Side-chain variants of a minibinder against an anti-sigma factor antagonist

The starting design was a 94-residue helical minibinder, modelled with its third helix lying across an anti-sigma factor antagonist from Thermomonosporaceae. All structures and binding outcomes described here were computed, and none was measured.

Target sequence: MARVEITETCGTLTFPDEVDVSNGEAILEQAMRLLGAGTPALILDLTGCAFCDSNGLNVITRSQVRATELGVPMWVVLPSRGIVRRVSDVAGLQRRVAIAPDVTTAREALAAAAHS

Starting binder sequence: SILKYSEEKVESLSQEQKKELVDFYKKNAYEIYANKFGFDLDKASEFDKEFLDYLTKGAHRNLEYTYEKQKNSDDEKPKEILKSFLKYLIRLAN

Computed backbone of the complex, before any changes:
């Protein structure tokens, strides 16, 4: 499913190559477990994701709702080019979640917010 | 209109009717998405076609997977997922 990385400052879910109806619910459960375990921040990393349909977008949006309920900052990593970014832009994802072009930028944004 | 069933009818479909509707929307998903996003298929760029193909692939996967999961399952979740996606496509087509 997604690859999980946990540090003292954030939990990161690296999405697989494709997210669809066959794996979307399982990835959502991974996100909910990280949030329920008290991660200080959450990164959903779609850098390697070449296909993300409505099931993948649902993982992102529902994770954001839960992260907001818990006061946990969340970033979505989407490369600035490609069909997944184009589809996400059309769906208006950027109006609902914070998006960074790479994991480094997301981590810098989280670090900056923690020291402000 | 090319719709076979209303949203309300989706709740009471037989498995045979579900298969017919799944096949219908698999056949028509590309056109339904093109209409939703306002693409003129006669003038669509290669990128517009790639976008529509992407959405159509998603609909095909959803319809195929959820139909197969629900047809032989005692679980209500797969049945709920199929019905919700069919209702979504019906709304999109209207």
């Amino acid at each position: 499913m997604a690859r999980v990385e946990i540090t003292e400052t954030c939990g990161t879910l690296t999405f697989p190559d494709e997210v669809d109806v066959s794996n979307g619910e399982a990835i959502l459960e991974q996100a909910m477990r990280l949030l329920g375990a008290g991660t200080p921040a959450l990164i959903l990393d779609l850098t390697g994701c070449a296909f993300c349909d409505s099931n993948g977008l649902n993982v992102i949006t529902r994770s954001q709702v839960r992260a907001t309920e818990l006061g946990v900052p969340m970033w979505v990593v989407l490369p600035s080019r490609g069909i997944v970014r184009r589809v996400s832009d059309v769906a208006g994802l950027q109006r609902r979640v914070a998006i960074a072009p790479d994991v480094t930028t997301a981590r810098e944004a989280l670090a900056a917010a923690a020291h402000s | 209109s090319i719709l076979k069933y209303s949203e309300e009818k989706v709740e009471s479909l037989s498995q045979e009717q579900k298969k017919e509707l799944v096949d219908f929307y698999k056949k028509n998903a590309y056109e339904i998405y093109a209409n939703k996003f306002g693409f003129d298929l006669d003038k669509a760029s290669e990128f517009d076609k790639e976008f529509l193909d992407y959405l159509t692939k998603g609909a095909h996967r959803n319809l195929e997977y959820t139909y197969e999961k629900q047809k032989n399952s005692d679980d209500e979740k797969p049945k709920e997922i199929l019905k919700s996606f069919l209702k979504y496509l019906i709304r999109l087509a209207n």

At one end of helix 3, binder F47, E50 and F51 met a target helix carrying I83, R86, V87 and V90. In the middle, binder Y54 nestled among target F51, C52, I83, V84 and V87 and hydrogen-bonded to the C52 backbone. Further along, binder K57, R61, N62 and Y65 faced the target loop bearing E18, D20, V21 and S22. From helix 4, binder K77 formed a salt bridge with target E25. Each variant was made from, and compared with, the best design so far, called the working design.

When K57W was applied to the binder, predicted binding fell sharply. The lysine had paired with target E18 and rested against target F51, and with tryptophan no reliable complex emerged. Losing the charge, fitting a bulky ring into the space of a flexible chain, or both could account for this.

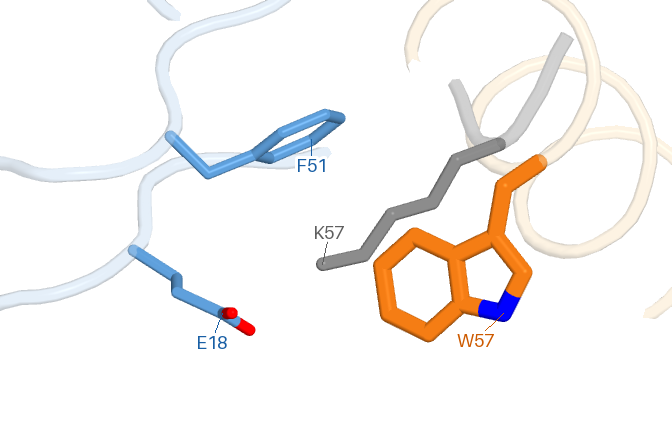
K57W overlaid on the earlier design's pose near target E18 and F51, with the old side chain gray, the new one orange and target residues blue. The close-ups each come from a single predicted structure, whose polar contacts are dashed; the text counts only contacts that most of the models share.

With N62S and E76K in place, the binder was expected to bind about as well as before, and neither mutation was kept. Serine preserved the hydrogen bond from position 62 to target N55 but gave up the contact with target V21, which suggests that contact was dispensable. Position 76, on helix 4, had no consistent partner with either charge.

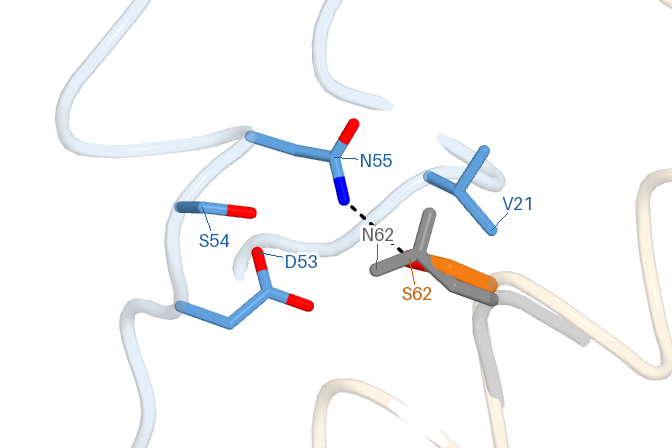
N62S beside target V21, D53, S54 and N55.

With F51Y and Y54M, the variant ranked below the working design in predicted binding. The two original rings had covered the target's hydrophobic patch around V87, and the variant's placement was uncertain. A hydroxyl at binder position 51 may have been costly to bury, or methionine may have filled the tyrosine's site poorly.

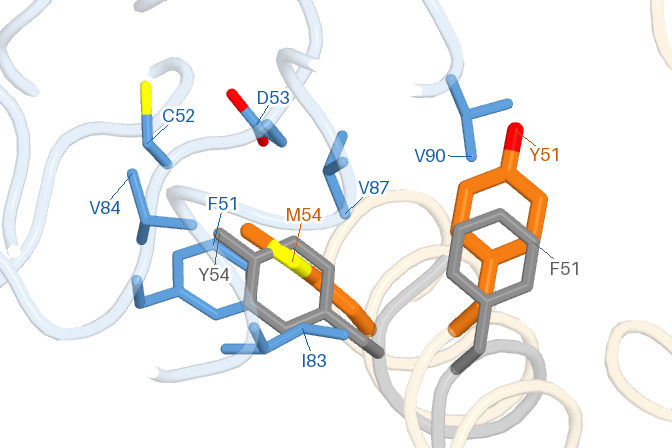
F51Y and Y54M among target F51, C52, I83, V87 and V90.

The E50D and N62Y variant was predicted to associate far less readily than the working design, and it had no well-defined pose. Aspartate shortened the side chain that had leaned on target I83, while tyrosine put a large ring where a small polar group had bonded to target N55. Either could have spoiled the fit.

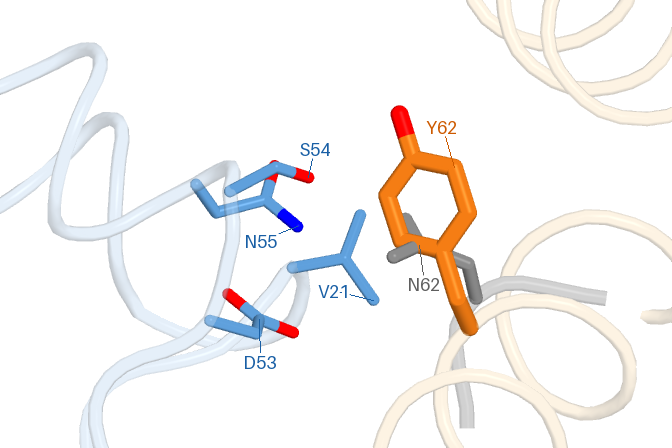
N62Y beside target V21, D53, S54 and N55.

The computed effect of Y54L and Y65E on binding was a large reduction, with no dependable arrangement of the two chains. Leucine has no side-chain group to replace the hydrogen bond to target C52, and glutamate put a charge where a ring had covered target V21 and S22. Their separate costs could not be told apart.

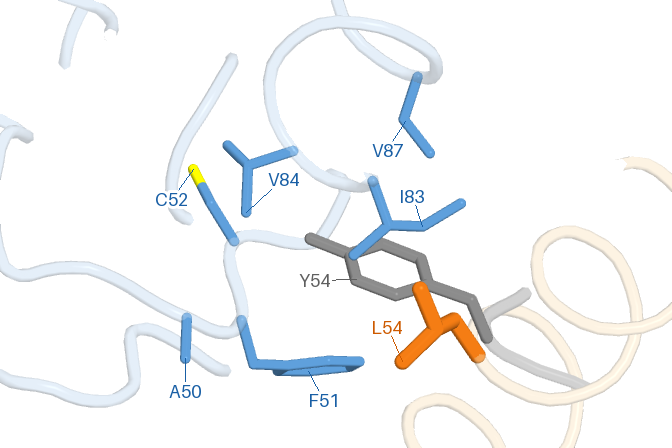
Y54L overlaid on the earlier design's pose, with target F51, C52, I83, V84 and V87.

Another variant carried Y54F and G58L, and its predicted affinity dropped steeply. Phenylalanine kept the ring but removed the hydrogen-bonding hydroxyl. Binder G58 had only grazed target F51 and D53, yet glycine can matter by allowing a helix to approach closely. Leucine may have obstructed that approach, though there was no trustworthy pose to confirm it.

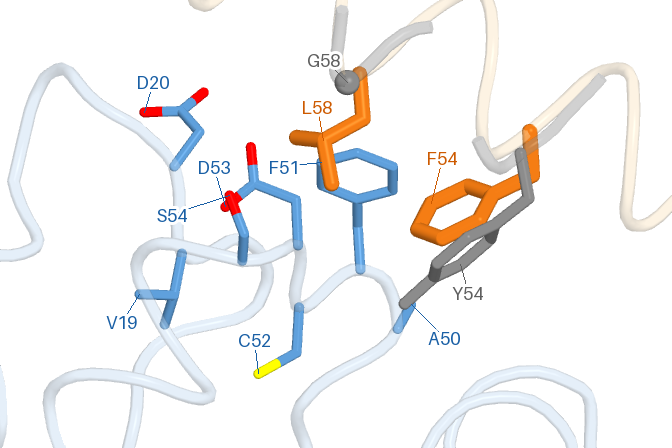
Y54F and G58L overlaid on the earlier design's pose, with target D20, F51, C52 and D53.

When F47D was introduced alone, predicted binding rose greatly. The phenylalanine had lain against target R86. With aspartate there, a hydrogen bond involving the backbone linked residue 47 to R86, and binder F51 also came to touch that arginine. An acidic residue probably suited this positively charged edge better than a large nonpolar ring. F47D entered the working design.

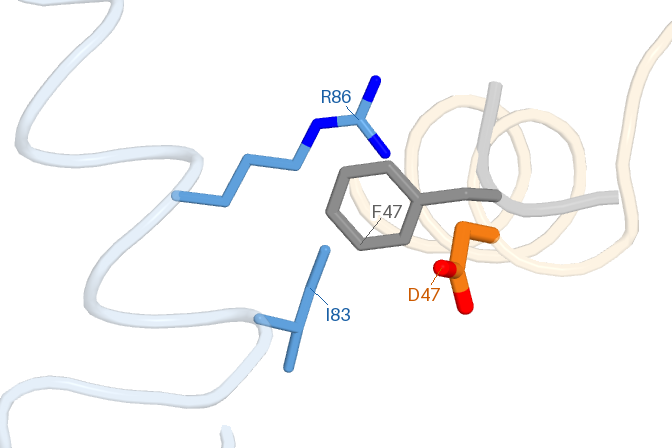
F47D beside target I83 and R86.

With K57H and Y65L in place, the binder was expected to bind much worse, and it could not be placed reliably. Histidine is shorter than lysine and mostly neutral, making it a doubtful partner for target E18. Leucine stayed hydrophobic but lacked the broad face that tyrosine had offered target V21 and S22.

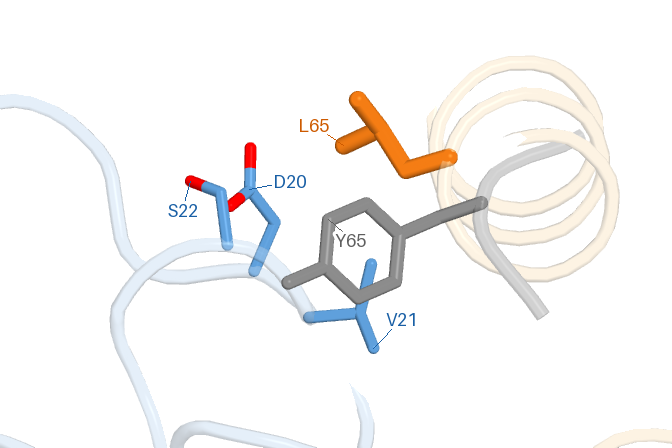
Y65L beside target D20, V21 and S22.

With E7D and T66Y, the variant ranked above the working design in predicted binding, and both mutations were carried forward. On helix 3, threonine had scarcely reached target V21, whereas tyrosine packed against it. Meanwhile, binder R61 lost contact with target F51, and binder Y65 with target S22. Position 7, on helix 1, stayed out of the interface, so better coverage of V21 was the likelier cause, although it was not tested alone.

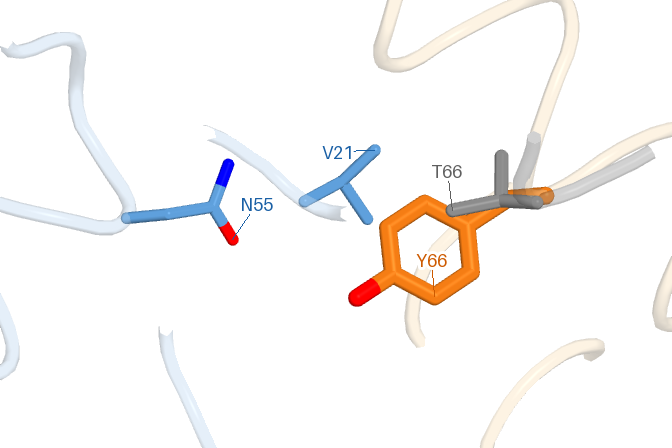
T66Y beside target V21 and N55.

The Q15E and A34K variant was modelled as associating far less readily than the working design. Both positions lay on helix 2 and made no lasting contact with the target before or after, so the contacts did not explain the loss.

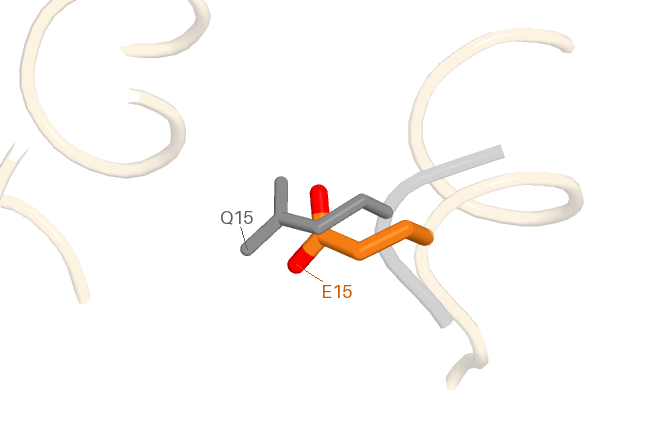
Q15E on the binder, with no target residue near enough to draw.

The predicted effect of F51D on binding was a large reduction. Binder F51 had spanned target I83, R86, V87 and V90, whereas aspartate touched only R86 and V87. It formed a salt bridge with R86, as did binder E50, but the arginine lost its hydrogen bond with binder D47 and a salt bridge with binder D48. The new charge pairs apparently could not repay the loss of those links and of hydrophobic cover.

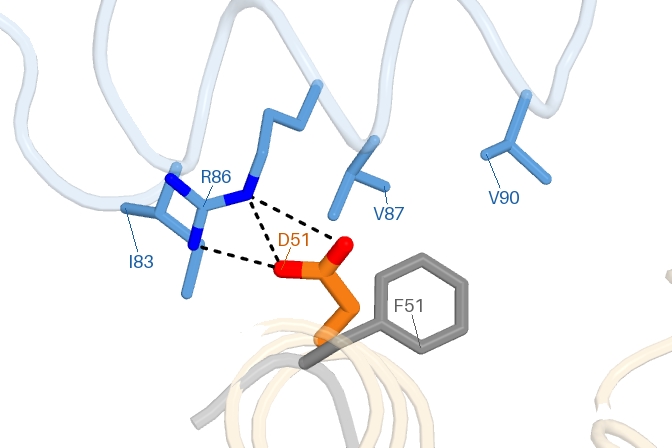
F51D among target I83, R86, V87 and V90.

A further variant combined F39Y and Y65M, and its computed affinity was far below that of the working design. Binder F39, in a loop, had only brushed target R86, while binder Y65 had rested on target V21. No clear binding mode emerged. Losing the ring at 65 was a plausible cause, but the added hydroxyl at 39 could not be excluded.

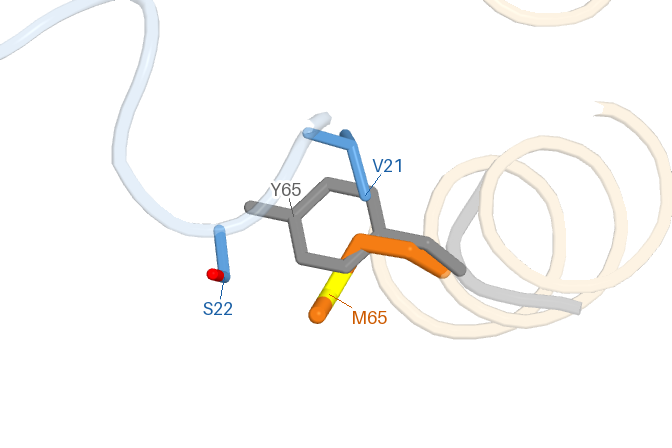
Y65M beside target V21 and S22.

When D7E and Y54H were applied, predicted binding went up, and both were kept. D7E restored the starting residue, still away from the target. Histidine retained the hydrogen bond to the target C52 backbone and the packing with target F51, I83 and V87, although it no longer packed against C52 or V84. Binder R61 also regained its contact with target F51. A smaller ring that could still hydrogen-bond may have seated the helix more comfortably.

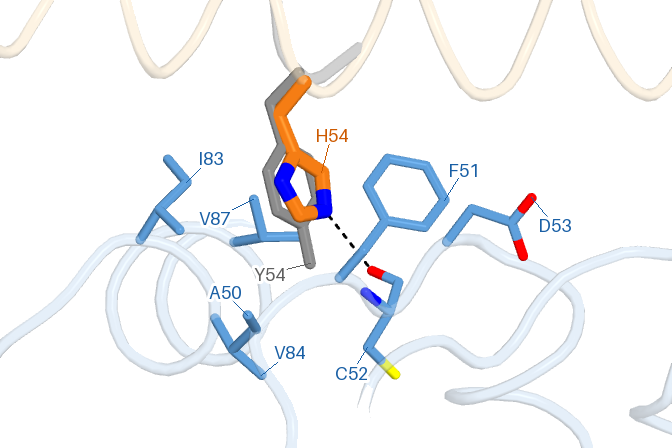
Y54H among target F51, C52, I83, V84 and V87.

With E50K and H54I in place, the binder was expected to bind far more weakly, and its position on the target was unresolved. Isoleucine offered neither a flat ring nor a side-chain hydrogen bond to target C52. Lysine reversed the charge of the residue lying on target I83, and nearby target R86 may have repelled it.

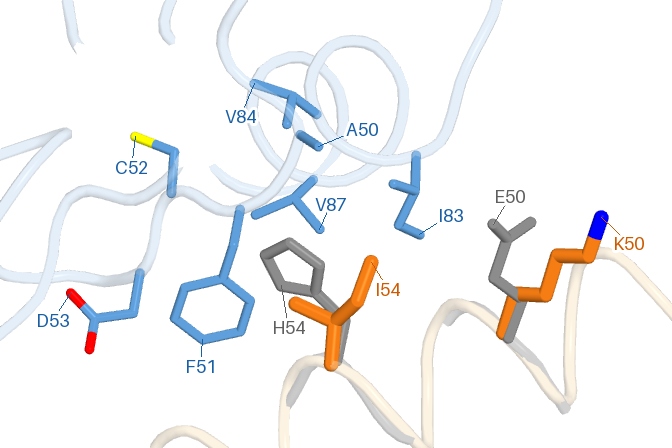
E50K and H54I overlaid on the earlier design's pose, with target F51, C52, I83 and V87.

With D48Y, the variant ranked far below the working design in predicted binding. The aspartate, early in helix 3, had formed a salt bridge with target R86, whereas tyrosine found no stable partner. R86 also lost its hydrogen bond with binder D47 and its packing with binder F51. Salt bridges from binder E50 to R86 and from binder K77 to target E25 did not compensate. D48 therefore seemed to hold the arginine where its neighbors could engage it.

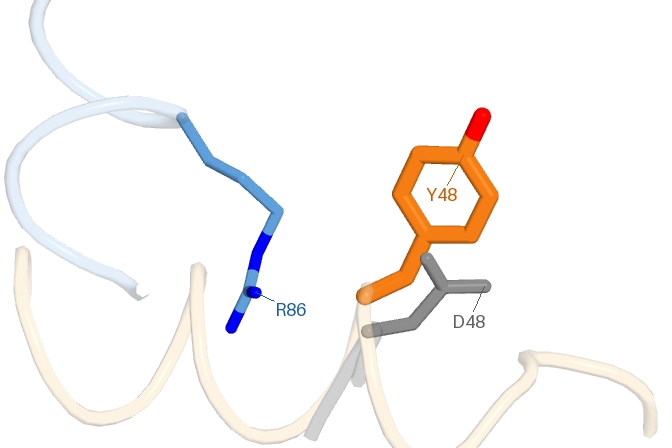
D48Y beside target R86.

The H54Y and D75E variant was predicted to associate less readily than the working design. Tyrosine recovered the packing with target C52 and V84 and kept the hydrogen bond, so touching more residues did not guarantee a better result. Binder position 75, in a loop, remained clear of the target. This again pointed toward histidine at 54, though both comparisons with tyrosine included a second mutation.

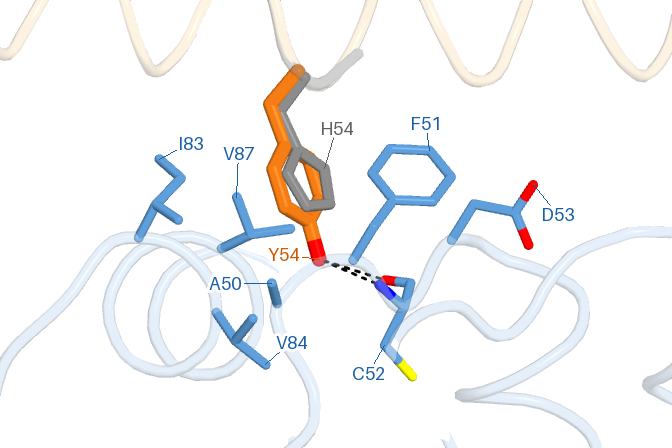
H54Y among target F51, C52, I83, V84 and V87.

The modelled effect of H54F and N62K on binding was a severe reduction, leaving no convincing pose. Phenylalanine could not reproduce the histidine's bond to the target C52 backbone, and lysine was perhaps too long to replace the asparagine's bond to target N55. Two polar anchors may thus have gone at once.

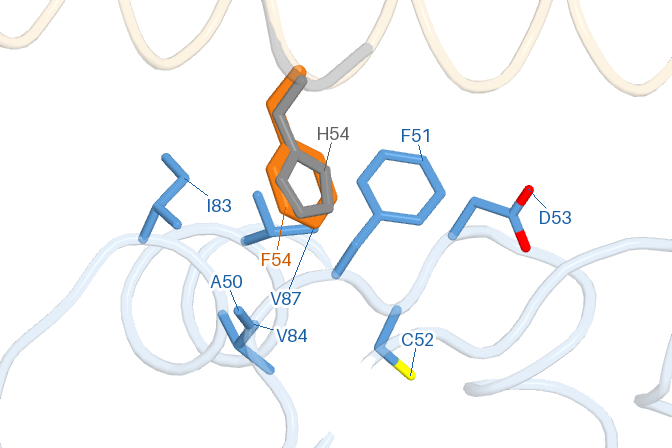
H54F among target F51, C52, I83, V84 and V87.

The next variant carried E50K and R61E, and its predicted affinity decreased greatly, with no settled geometry for the complex. Binder R61 had bridged target E18 and D20 while packing against D20 and target F51. Glutamate there would probably be repelled by both acids, and lysine at 50 again brought positive charge near target R86.

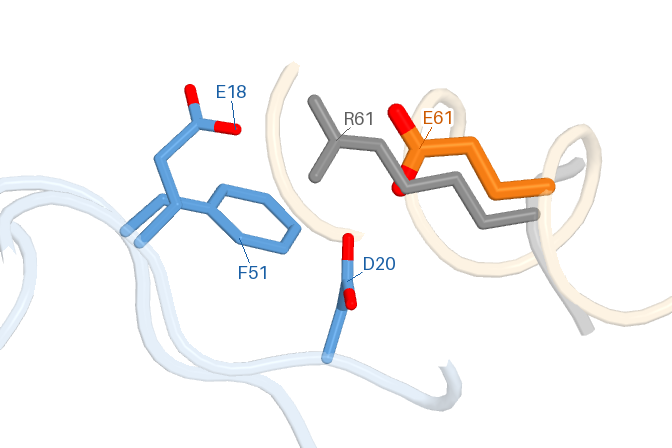
R61E overlaid on the earlier design's pose, with target E18, D20 and F51.

When K9E and I81E were applied, predicted binding went up, and both joined the working design. Position 9, on helix 1, had no regular contact with the target in either form. On helix 4, I81 had none either, and its replacement lay near the like charge of target E25, normally an unfavorable arrangement. The contacts did not account for this gain.

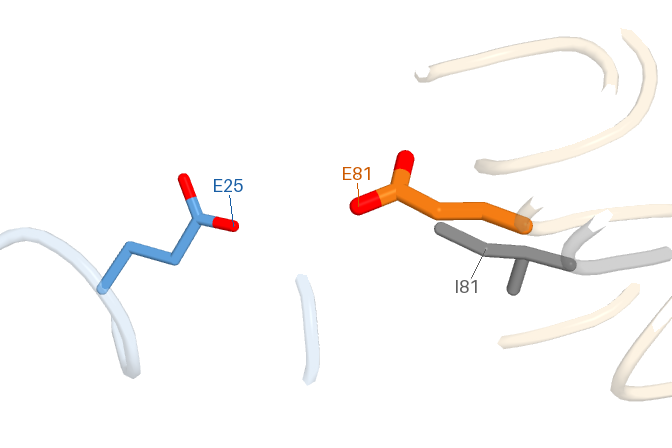
I81E beside target E25.

That variant was the best design overall. It differed from the start by K9E, F47D, Y54H, T66Y and I81E, ranked far above it in predicted binding, and had a confidently modelled interface.

Final binder sequence: SILKYSEEEVESLSQEQKKELVDFYKKNAYEIYANKFGFDLDKASEDDKEFLDHLTKGAHRNLEYYYEKQKNSDDEKPKEELKSFLKYLIRLAN

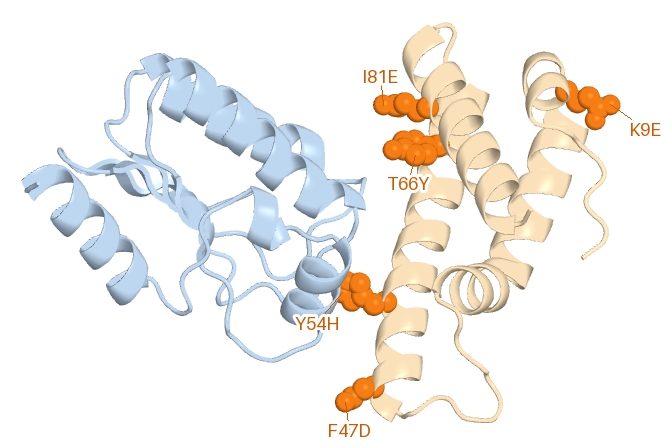
The whole final complex, with the target pale blue, the binder pale orange and side chains that differ from the start as orange spheres.

Against this target, the predictions favored a helix with a ring-bearing center and complementary charges on either side. Near target R86, they preferred aspartate at binder positions 47 and 48, with E50 retained against target I83. Binder position 51 did best as phenylalanine, covering target I83, V87 and V90. Position 54 called for a ring able to hydrogen-bond to the target C52 backbone, with histidine apparently ahead of tyrosine.

Toward target E18 and D20, the favored binder kept R61, which paired with both acids, and K57, which in the final model packed against target F51 without its earlier salt bridge. Beyond these, the predictions supported a small polar residue at binder position 62 for target N55, and tyrosines at 65 and 66 over target V21.

The clearest things to avoid in the binder, each tested alone, were aromatic residues in place of the aspartates at 47 and 48, an acid at 51 and tryptophan at 57. Paired mutations argued more tentatively against reversing the charge at 50 or 61, adding bulk at 58 or 62, and removing the hydrogen bond at 54 or the ring at 65.